User: A tyrosine stands out on a helix of this target, a response regulator from Pseudomonadota, possibly just one domain of it. How does this nanobody meet it?
Target: MNATSSPRQDRIVVVDDDARIRDLLRRYLTQEGFDVLLAEDAKALARLQTRETIDLIVLDLMLPGKDGLSICR
Starting nanobody: QVQLVESGGGLVRTGGSLRLSCAASGSISRINIWKWYRQAPGLQREWIATIASGDIAAYASSVEGRFTGSRENEETVYLYLNNLEPEDTAVYYCEVLDILKQRSYWGQGTQVTVSS

Predicted structure:
Amino acid sequence: MNATSSPRQDRIVVVDDDARIRDLLRRYLTQEGFDVLLAEDAKALARLQTRETIDLIVLDLMLPGKDGLSICR
Amino acid sequence: QVQLVESGGGLVRTGGSLRLSCAASGSISRINIWKWYRQAPGLQREWIATIASGDIAAYASSVEGRFTGSRENEETVYLYLNNLEPEDTAVYYCEVLDILKQRSYWGQGTQVTVSS
Repeated sequence: MNATSSPRQDRIVVVDDDARIRDLLRRYLTQEGFDVLLAEDAKALARLQTRETIDLIVLDLMLPGKDGLSICR
Repeated sequence: QVQLVESGGGLVRTGGSLRLSCAASGSISRINIWKWYRQAPGLQREWIATIASGDIAAYASSVEGRFTGSRENEETVYLYLNNLEPEDTAVYYCEVLDILKQRSYWGQGTQVTVSS
């Protein structure tokens, strides 16, 4: 019996259409202790939301179409 | 309610330098991402920098090597503008993305004018 009870990191999805920005945010948020997933647009985000437990979403306002926003639960 | 206030703009000659600052006037979470944009007359807003920490930043190619961002603390960021050219004339805006609150905030902008 030992360290199997390590706390789960909060999981963040970073949504940005620029690969440099996705990598930047991944590096920063990983340093801050998050488990980071990446999505290049809203469609990719929606797919992740249906199959992953996601605690936080970071939306870049440069995405077309929507004012950055709300997370669908 | 959080307000961002940009400052440090002004009139400067070609080749000159300025330091812009952006300060939040309310509570934002320690984990945050700062971005700088600019908008020249008649043009669309252009992203120019994203700053997560001093070592983790990205810049648009139009300003890379000339502009450098630095994060003073969780509530203040600077943008150092060097070797300014007339084409850098614009209103400069900052944005902060508060990761934990899932909110972004914008400033009202500061004018930079570069004369020959």

Model: All structures and binding effects here are computed, not measured. Numbering is sequential along each chain, with no antibody scheme. The nanobody's Ile31, Ile33, Ala52 and Ile56 gather around that tyrosine, target Tyr28, while CDR3 reaches toward the target's strands. This design is the initial parent sequence, against which variants are compared.

User: Do the CDR3 mutations Leu97Phe and Ile99Val impair binding?

Model: No, they are predicted to improve it. Leu97 only grazes target Val58, whereas the larger phenylalanine rests against it, and nanobody Ile33 joins in. Val99 loosens the hold on target Leu29. Better coverage of the hydrophobic strand may explain the gain, though neither mutation is isolated. Both enter the parent sequence.

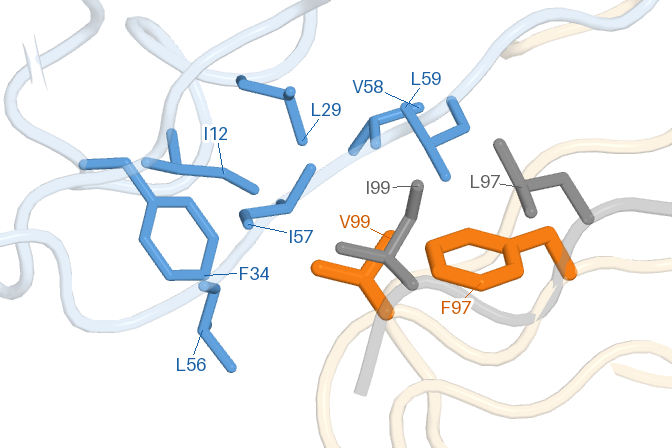
Leu97Phe and Ile99Val near target Leu29, Phe34 and Val58, with old side chains gray, new ones orange and target residues blue. In every panel, a dashed line is a polar contact in that particular model; some don't hold up in repeat predictions, and the text doesn't count them.

User: Do Ile31Arg in CDR1 and Ala58Trp in CDR2 make the nanobody stickier?

Model: No, far less sticky in the prediction. Ile31 lies against target Tyr28, Glu32 and Phe34. The variant binds in a different orientation, with Arg31 pairing with target Asp16 and Asp17, and Trp58 meeting Phe34. The new salt bridges apparently cannot replace the original fit.

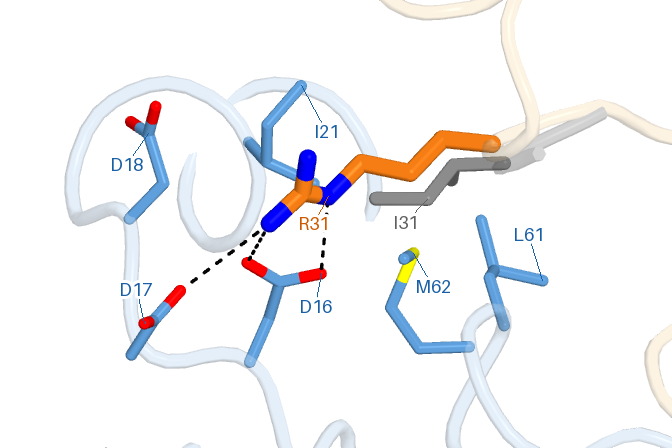
Ile31Arg near target Asp16, Asp17 and Leu61, with the old binder overlaid on the new pose.

User: Would you expect Ala52Met in CDR2 and Leu100Phe in CDR3 to help engagement?

Model: No, they should hinder it. Met52 extends from target Tyr28 to Leu24 and Leu25, and Phe100 keeps leucine's contact with target Phe34. However, nanobody Ile33 loses Tyr28 and Trp47 loses target Ile21, so the added bulk may displace neighbors.

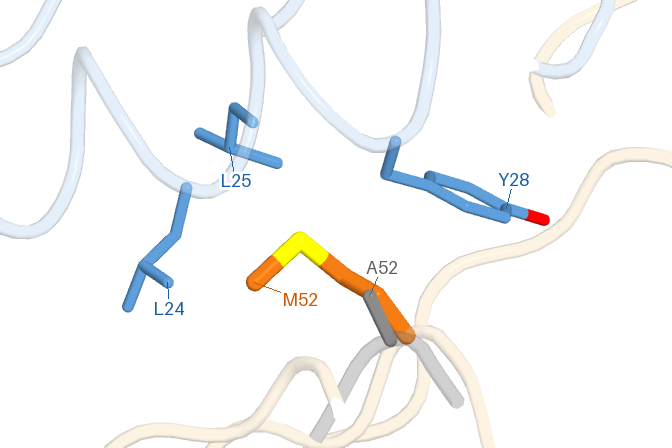
Ala52Met beside target Leu24, Leu25 and Tyr28.

User: Do Ile31Val and, in CDR3, Gln102Tyr impair binding?

Model: Yes, predicted binding is impaired. Val31 keeps isoleucine's partners. In the parent sequence, Gln102 touches target Leu56 and hydrogen-bonds to the backbone of Ile57; tyrosine trades both for target Ile71, and the nanobody moves. That makes position 102 the likelier cause.

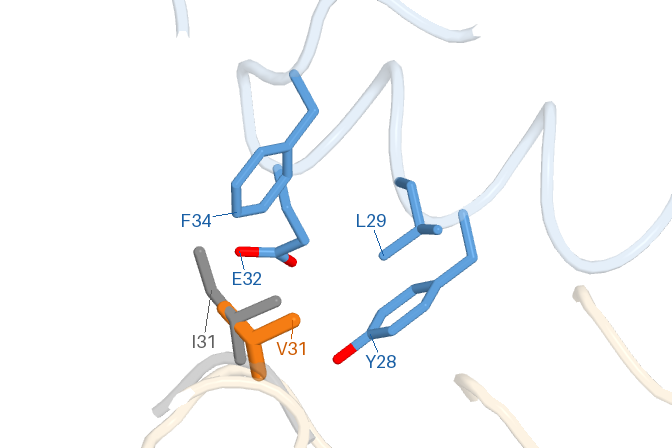
Ile31Val beside target Tyr28, Glu32 and Phe34.

User: Do Phe97Arg and Leu100Ile make it stickier?

Model: No, the model has it less sticky. Arg97 gives up target Val58 and only brushes Ile57, while Ile100 has little grip on target Phe34. Both hydrophobic contacts weaken, and a charged side chain probably suits this nonpolar strand poorly.

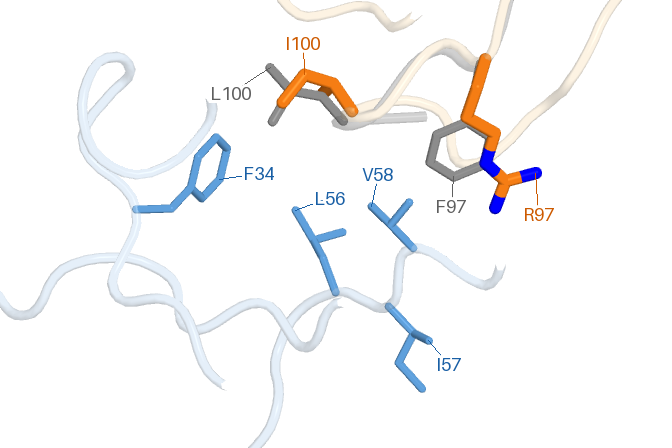
Phe97Arg and Leu100Ile near target Phe34, Ile57 and Val58.

User: Should Ile31Leu with Phe97Ile help engagement?

Model: No, it is expected to suffer badly. Leu31 retains the old partners and adds target Leu29, but Ile97 leaves target Val58 for Leu61 and Leu69. The nanobody slides, and its Ile33 also loses Val58. Both mutations preserve hydrophobicity, so shape seems to matter too.

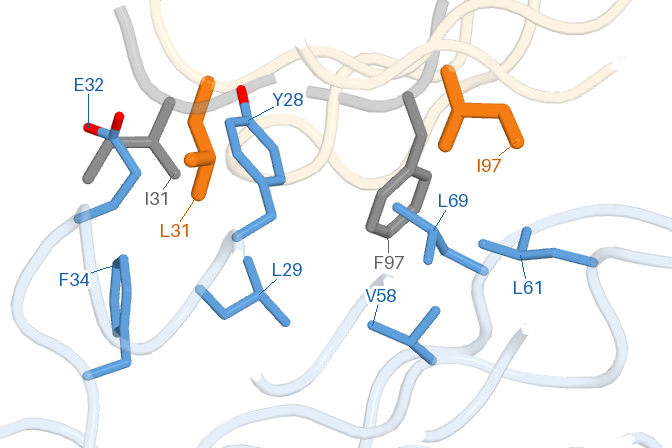
Ile31Leu and Phe97Ile among target Tyr28, Leu29, Val58, Leu61 and Leu69.

User: Do Tyr59Leu in CDR2 and Phe97Ser impair binding?

Model: Yes, the prediction is weaker binding. Residue 59 still hydrogen-bonds to target Arg20 through its backbone. Small, polar Ser97 no longer covers target Val58, and as the nanobody repositions, its Ile56 leaves target Arg27 and Tyr28. Either mutation could contribute.

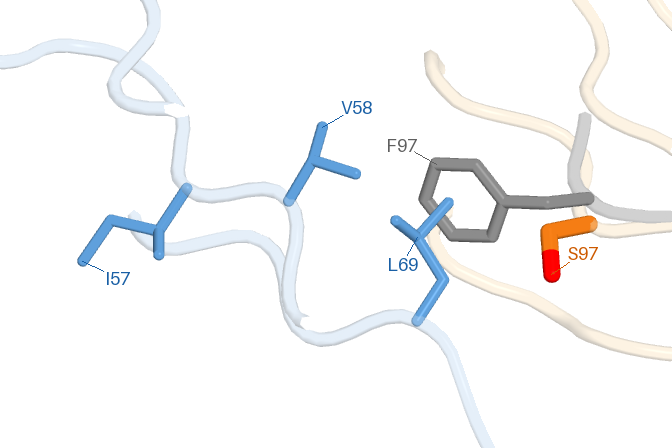
Phe97Ser near target Ile57, Val58 and Leu69.

User: Does Gln102His alone make it stickier?

Model: No, it is computed to be much less sticky. Histidine loses target Leu56 and the bond to the Ile57 backbone, merely skimming Ile71. Nanobody Ile33 also leaves target Val58. A ring can form hydrogen bonds, but presumably lacks the reach and geometry of glutamine's flexible amide.

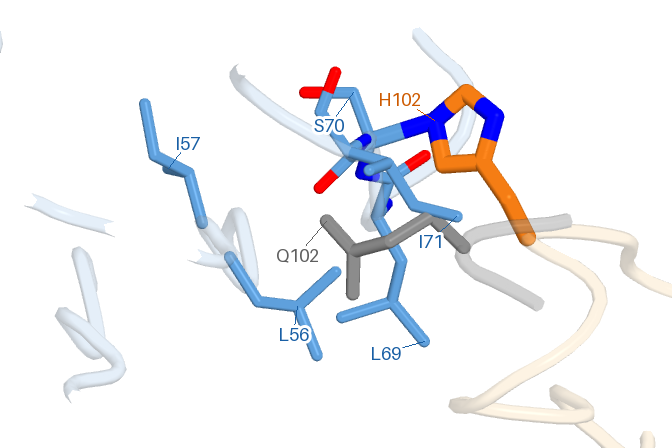
Gln102His near target Leu56, Ile57 and Ile71.

User: Would you expect Ser104Tyr, in CDR3, to help?

Model: No, predicted engagement seems unaffected. Serine has no lasting partner, while tyrosine hydrogen-bonds to the backbone of target Leu59 and leans on Leu61. The contacts do not explain why this brings no gain, and the parent sequence keeps serine.

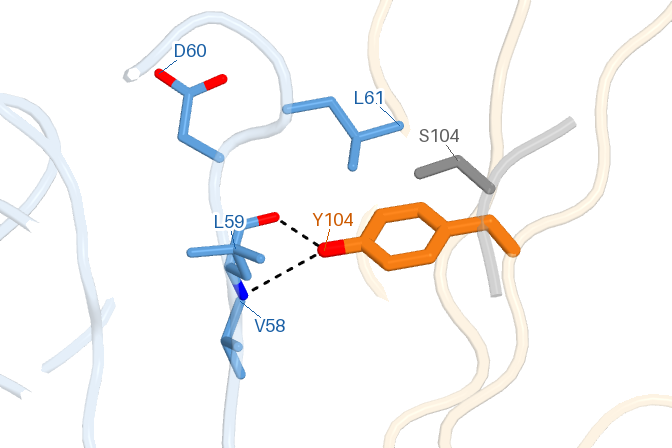
Ser104Tyr beside target Leu59 and Leu61.

User: Does Gln102Gly impair binding?

Model: Yes, modelled binding is impaired. Without a side chain, the contact with target Leu56 and the bond to Ile57 disappear, and the nanobody shifts. Since removing bulk also hurts, glutamine probably supplies a specific anchor at the strand.

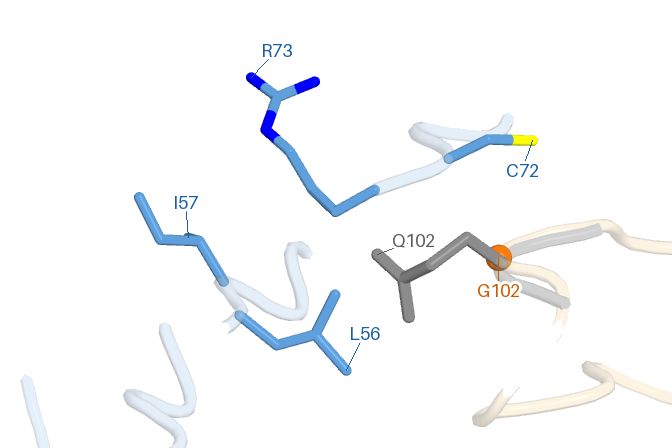
Gln102Gly near target Leu56, Ile57 and Arg73.

User: Does Arg30His in CDR1 make it stickier?

Model: No, about equally sticky by prediction. The salt bridge to target Glu32 gives way to a faint touch, while nanobody Ser53 meets target Tyr28. The bridge may contribute little, or the new contact may compensate. Arg30 stays.

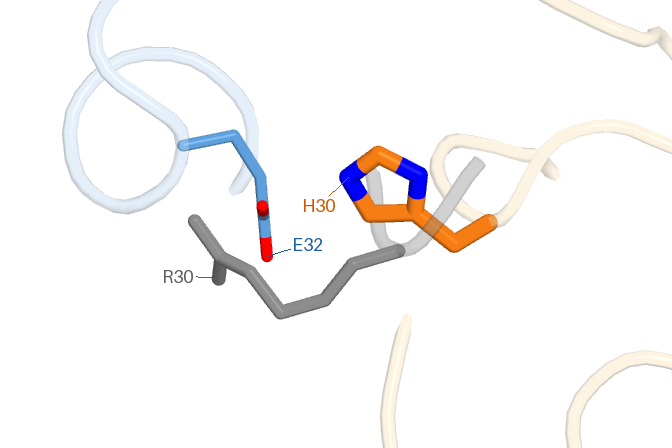
Arg30His beside target Glu32.

User: Would you expect Ile31Val with Ala52Val to help engagement?

Model: Yes, they should help. Val31 keeps target Tyr28, Glu32 and Phe34, and Val52 adds Leu24 to alanine's contact with Tyr28. Nanobody Ser53 gains Tyr28, although Ile33 and Ile56 lose it, and Ile56 also leaves target Arg27. Compact valines may fit this helix more snugly, but the credit cannot be divided. Both join the parent sequence.

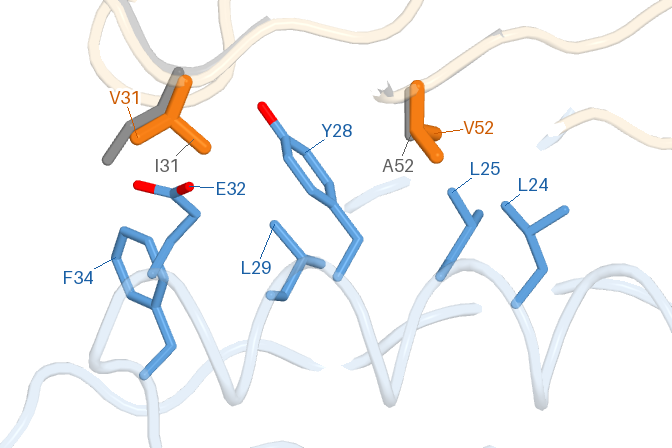
Ile31Val and Ala52Val near target Leu24, Tyr28, Glu32 and Phe34.

User: On this parent sequence, does Ser104Tyr impair binding?

Model: No, predicted binding is left intact, at about the same level. Tyrosine again reaches target Leu61 and the Leu59 backbone, which serine does not, and framework Arg45 picks up target Met62. Extra contacts here again bring no clear benefit, so serine remains.

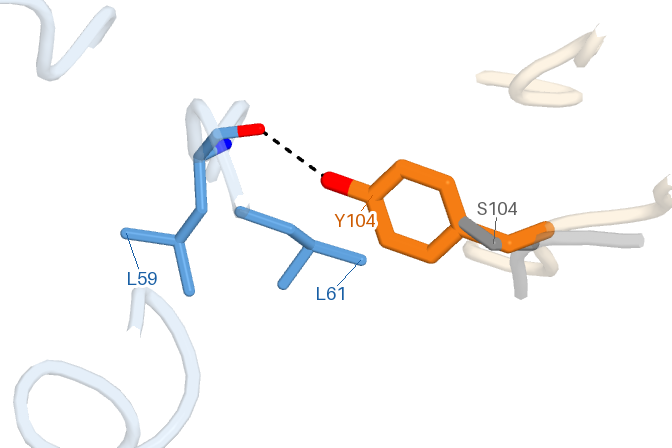
Ser104Tyr next to target Leu59 and Leu61.

User: Does Ser53Ala in CDR2 make it stickier?

Model: No, it is modelled as about equally sticky. Removing the hydroxyl leaves only slight contact with target Tyr28, suggesting that serine's contact is dispensable. The mutation is not carried forward.

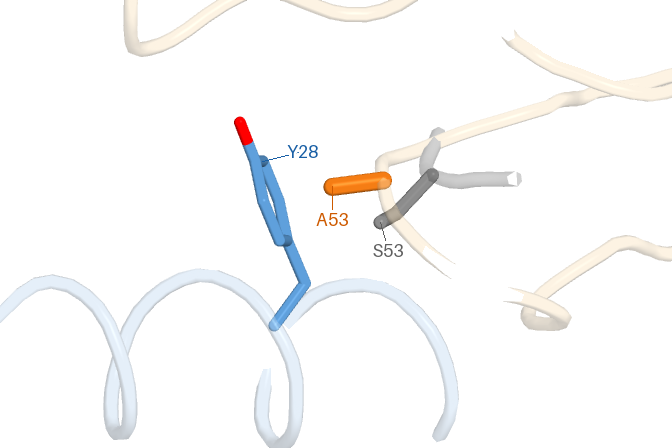
Ser53Ala beside target Tyr28.

User: Should Tyr59Asp with Phe97Tyr help engagement?

Model: No, they are expected to hinder it severely. Asp59 loses target Arg20 despite their opposite charges, and Tyr97 moves from target Val58 to Leu61. The nanobody settles differently, its Ile33 leaving target Leu25 and Val58. Added polarity at either position could be responsible.

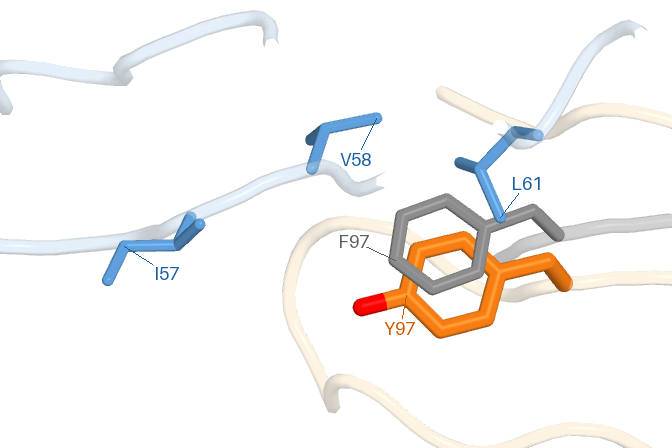
Phe97Tyr near target Ile57, Val58 and Leu61.

User: Do Glu95Leu and Phe97Leu, both in CDR3, impair binding?

Model: No, computed binding is essentially unchanged. Leu95 touches target Leu61 as glutamate does, while Leu97 has only a light hold on target Val58. A nonpolar residue at 95 may offset that loss, or phenylalanine may have little advantage over leucine here. Neither mutation is kept.

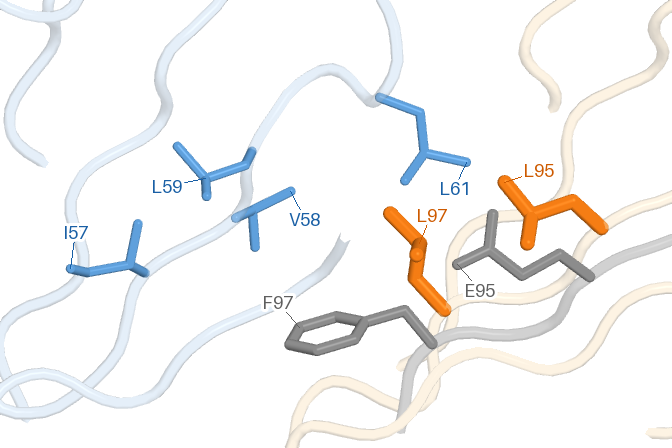
Phe97Leu and Glu95Leu near target Val58, Leu59 and Leu61.

User: Does Ile56Met in CDR2 make it stickier?

Model: Yes, it is predicted to be stickier. Ile56 now touches only target Leu24, whereas methionine spans Leu24, Arg27 and Tyr28. Its longer, flexible chain likely follows the helix surface, recovering contacts lost when the valines came in. Although nanobody Trp47 loses target Met62, Met56 enters the parent sequence.

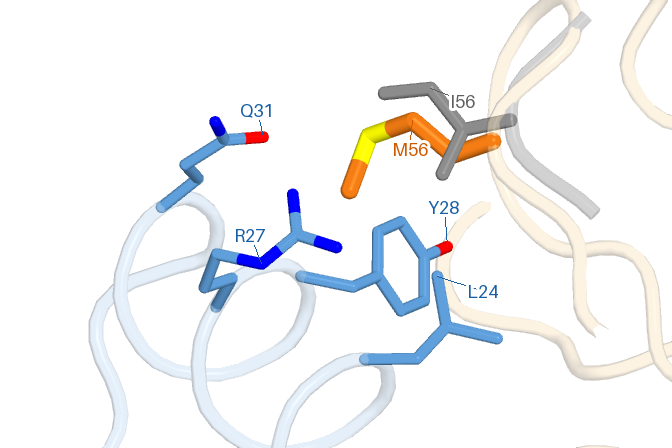
Ile56Met beside target Leu24, Arg27 and Tyr28.

User: Would you expect Tyr59Lys to help engagement?

Model: No, it should hinder it. The backbone bond to target Arg20 survives, but framework Arg71 loses its hydrogen bond to target Tyr28. Tyrosine may support the nanobody's local structure, though the contacts at 59 do not explain the decline.

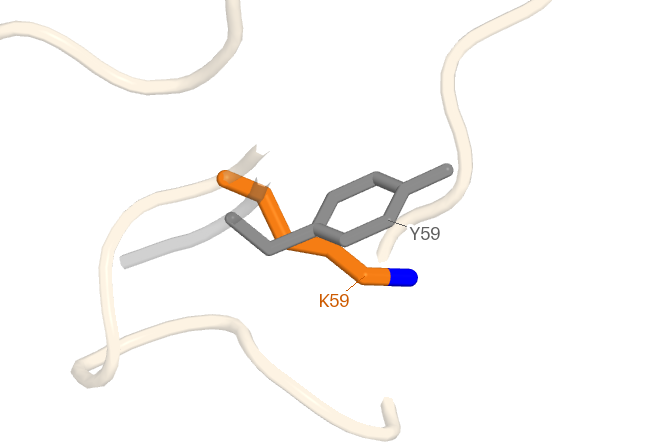
Tyr59Lys, with no target residue near enough to be drawn.

User: Which design comes out best overall?

Model: The one carrying Ile31Val, Ala52Val, Ile56Met, Leu97Phe and Ile99Val. It is predicted to bind far better than the start, with a confidently modelled interface.
Best design: QVQLVESGGGLVRTGGSLRLSCAASGSISRVNIWKWYRQAPGLQREWIATIVSGDMAAYASSVEGRFTGSRENEETVYLYLNNLEPEDTAVYYCEVFDVLKQRSYWGQGTQVTVSS

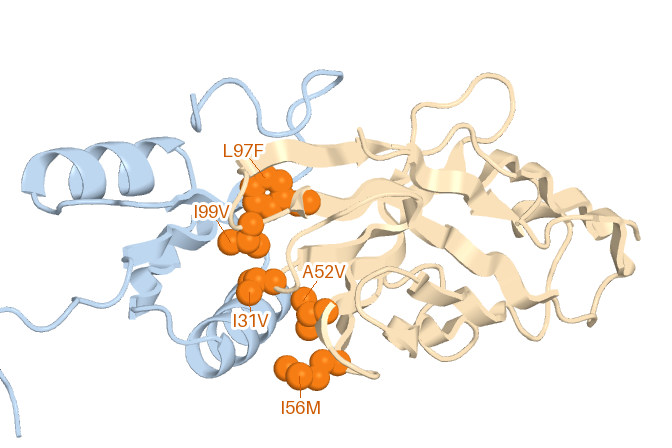
The final complex, with the target pale blue, the nanobody pale orange and side chains differing from the start as orange spheres.

User: What does this target want from a binder?

Model: The predictions favor close hydrophobic cover around target Tyr28 and its neighbors Leu24, Arg27 and Phe34. On the nanobody, that means compact valines at 31 and 52, flexible methionine at 56 and leucine at 100, with hydrogen bonds to Tyr28 from Arg71 and the CDR1 backbone.

At the target's strands, they favor Ile33 and a nonpolar residue at 97 against Val58, with phenylalanine in the best design and leucine comparable when paired with Leu95. Gln102 should stay to bond with the target's Ile57 backbone, as should Tyr59 near target Arg20. Nanobody positions 30, 53 and 104 tolerate the mutations tried, without predicted gain.

The predictions argue most directly against replacing Gln102 or Tyr59. Arginine or leucine at 31, methionine at 52, and isoleucine or polar and charged residues at 97 also look best avoided, though each appears only alongside another mutation.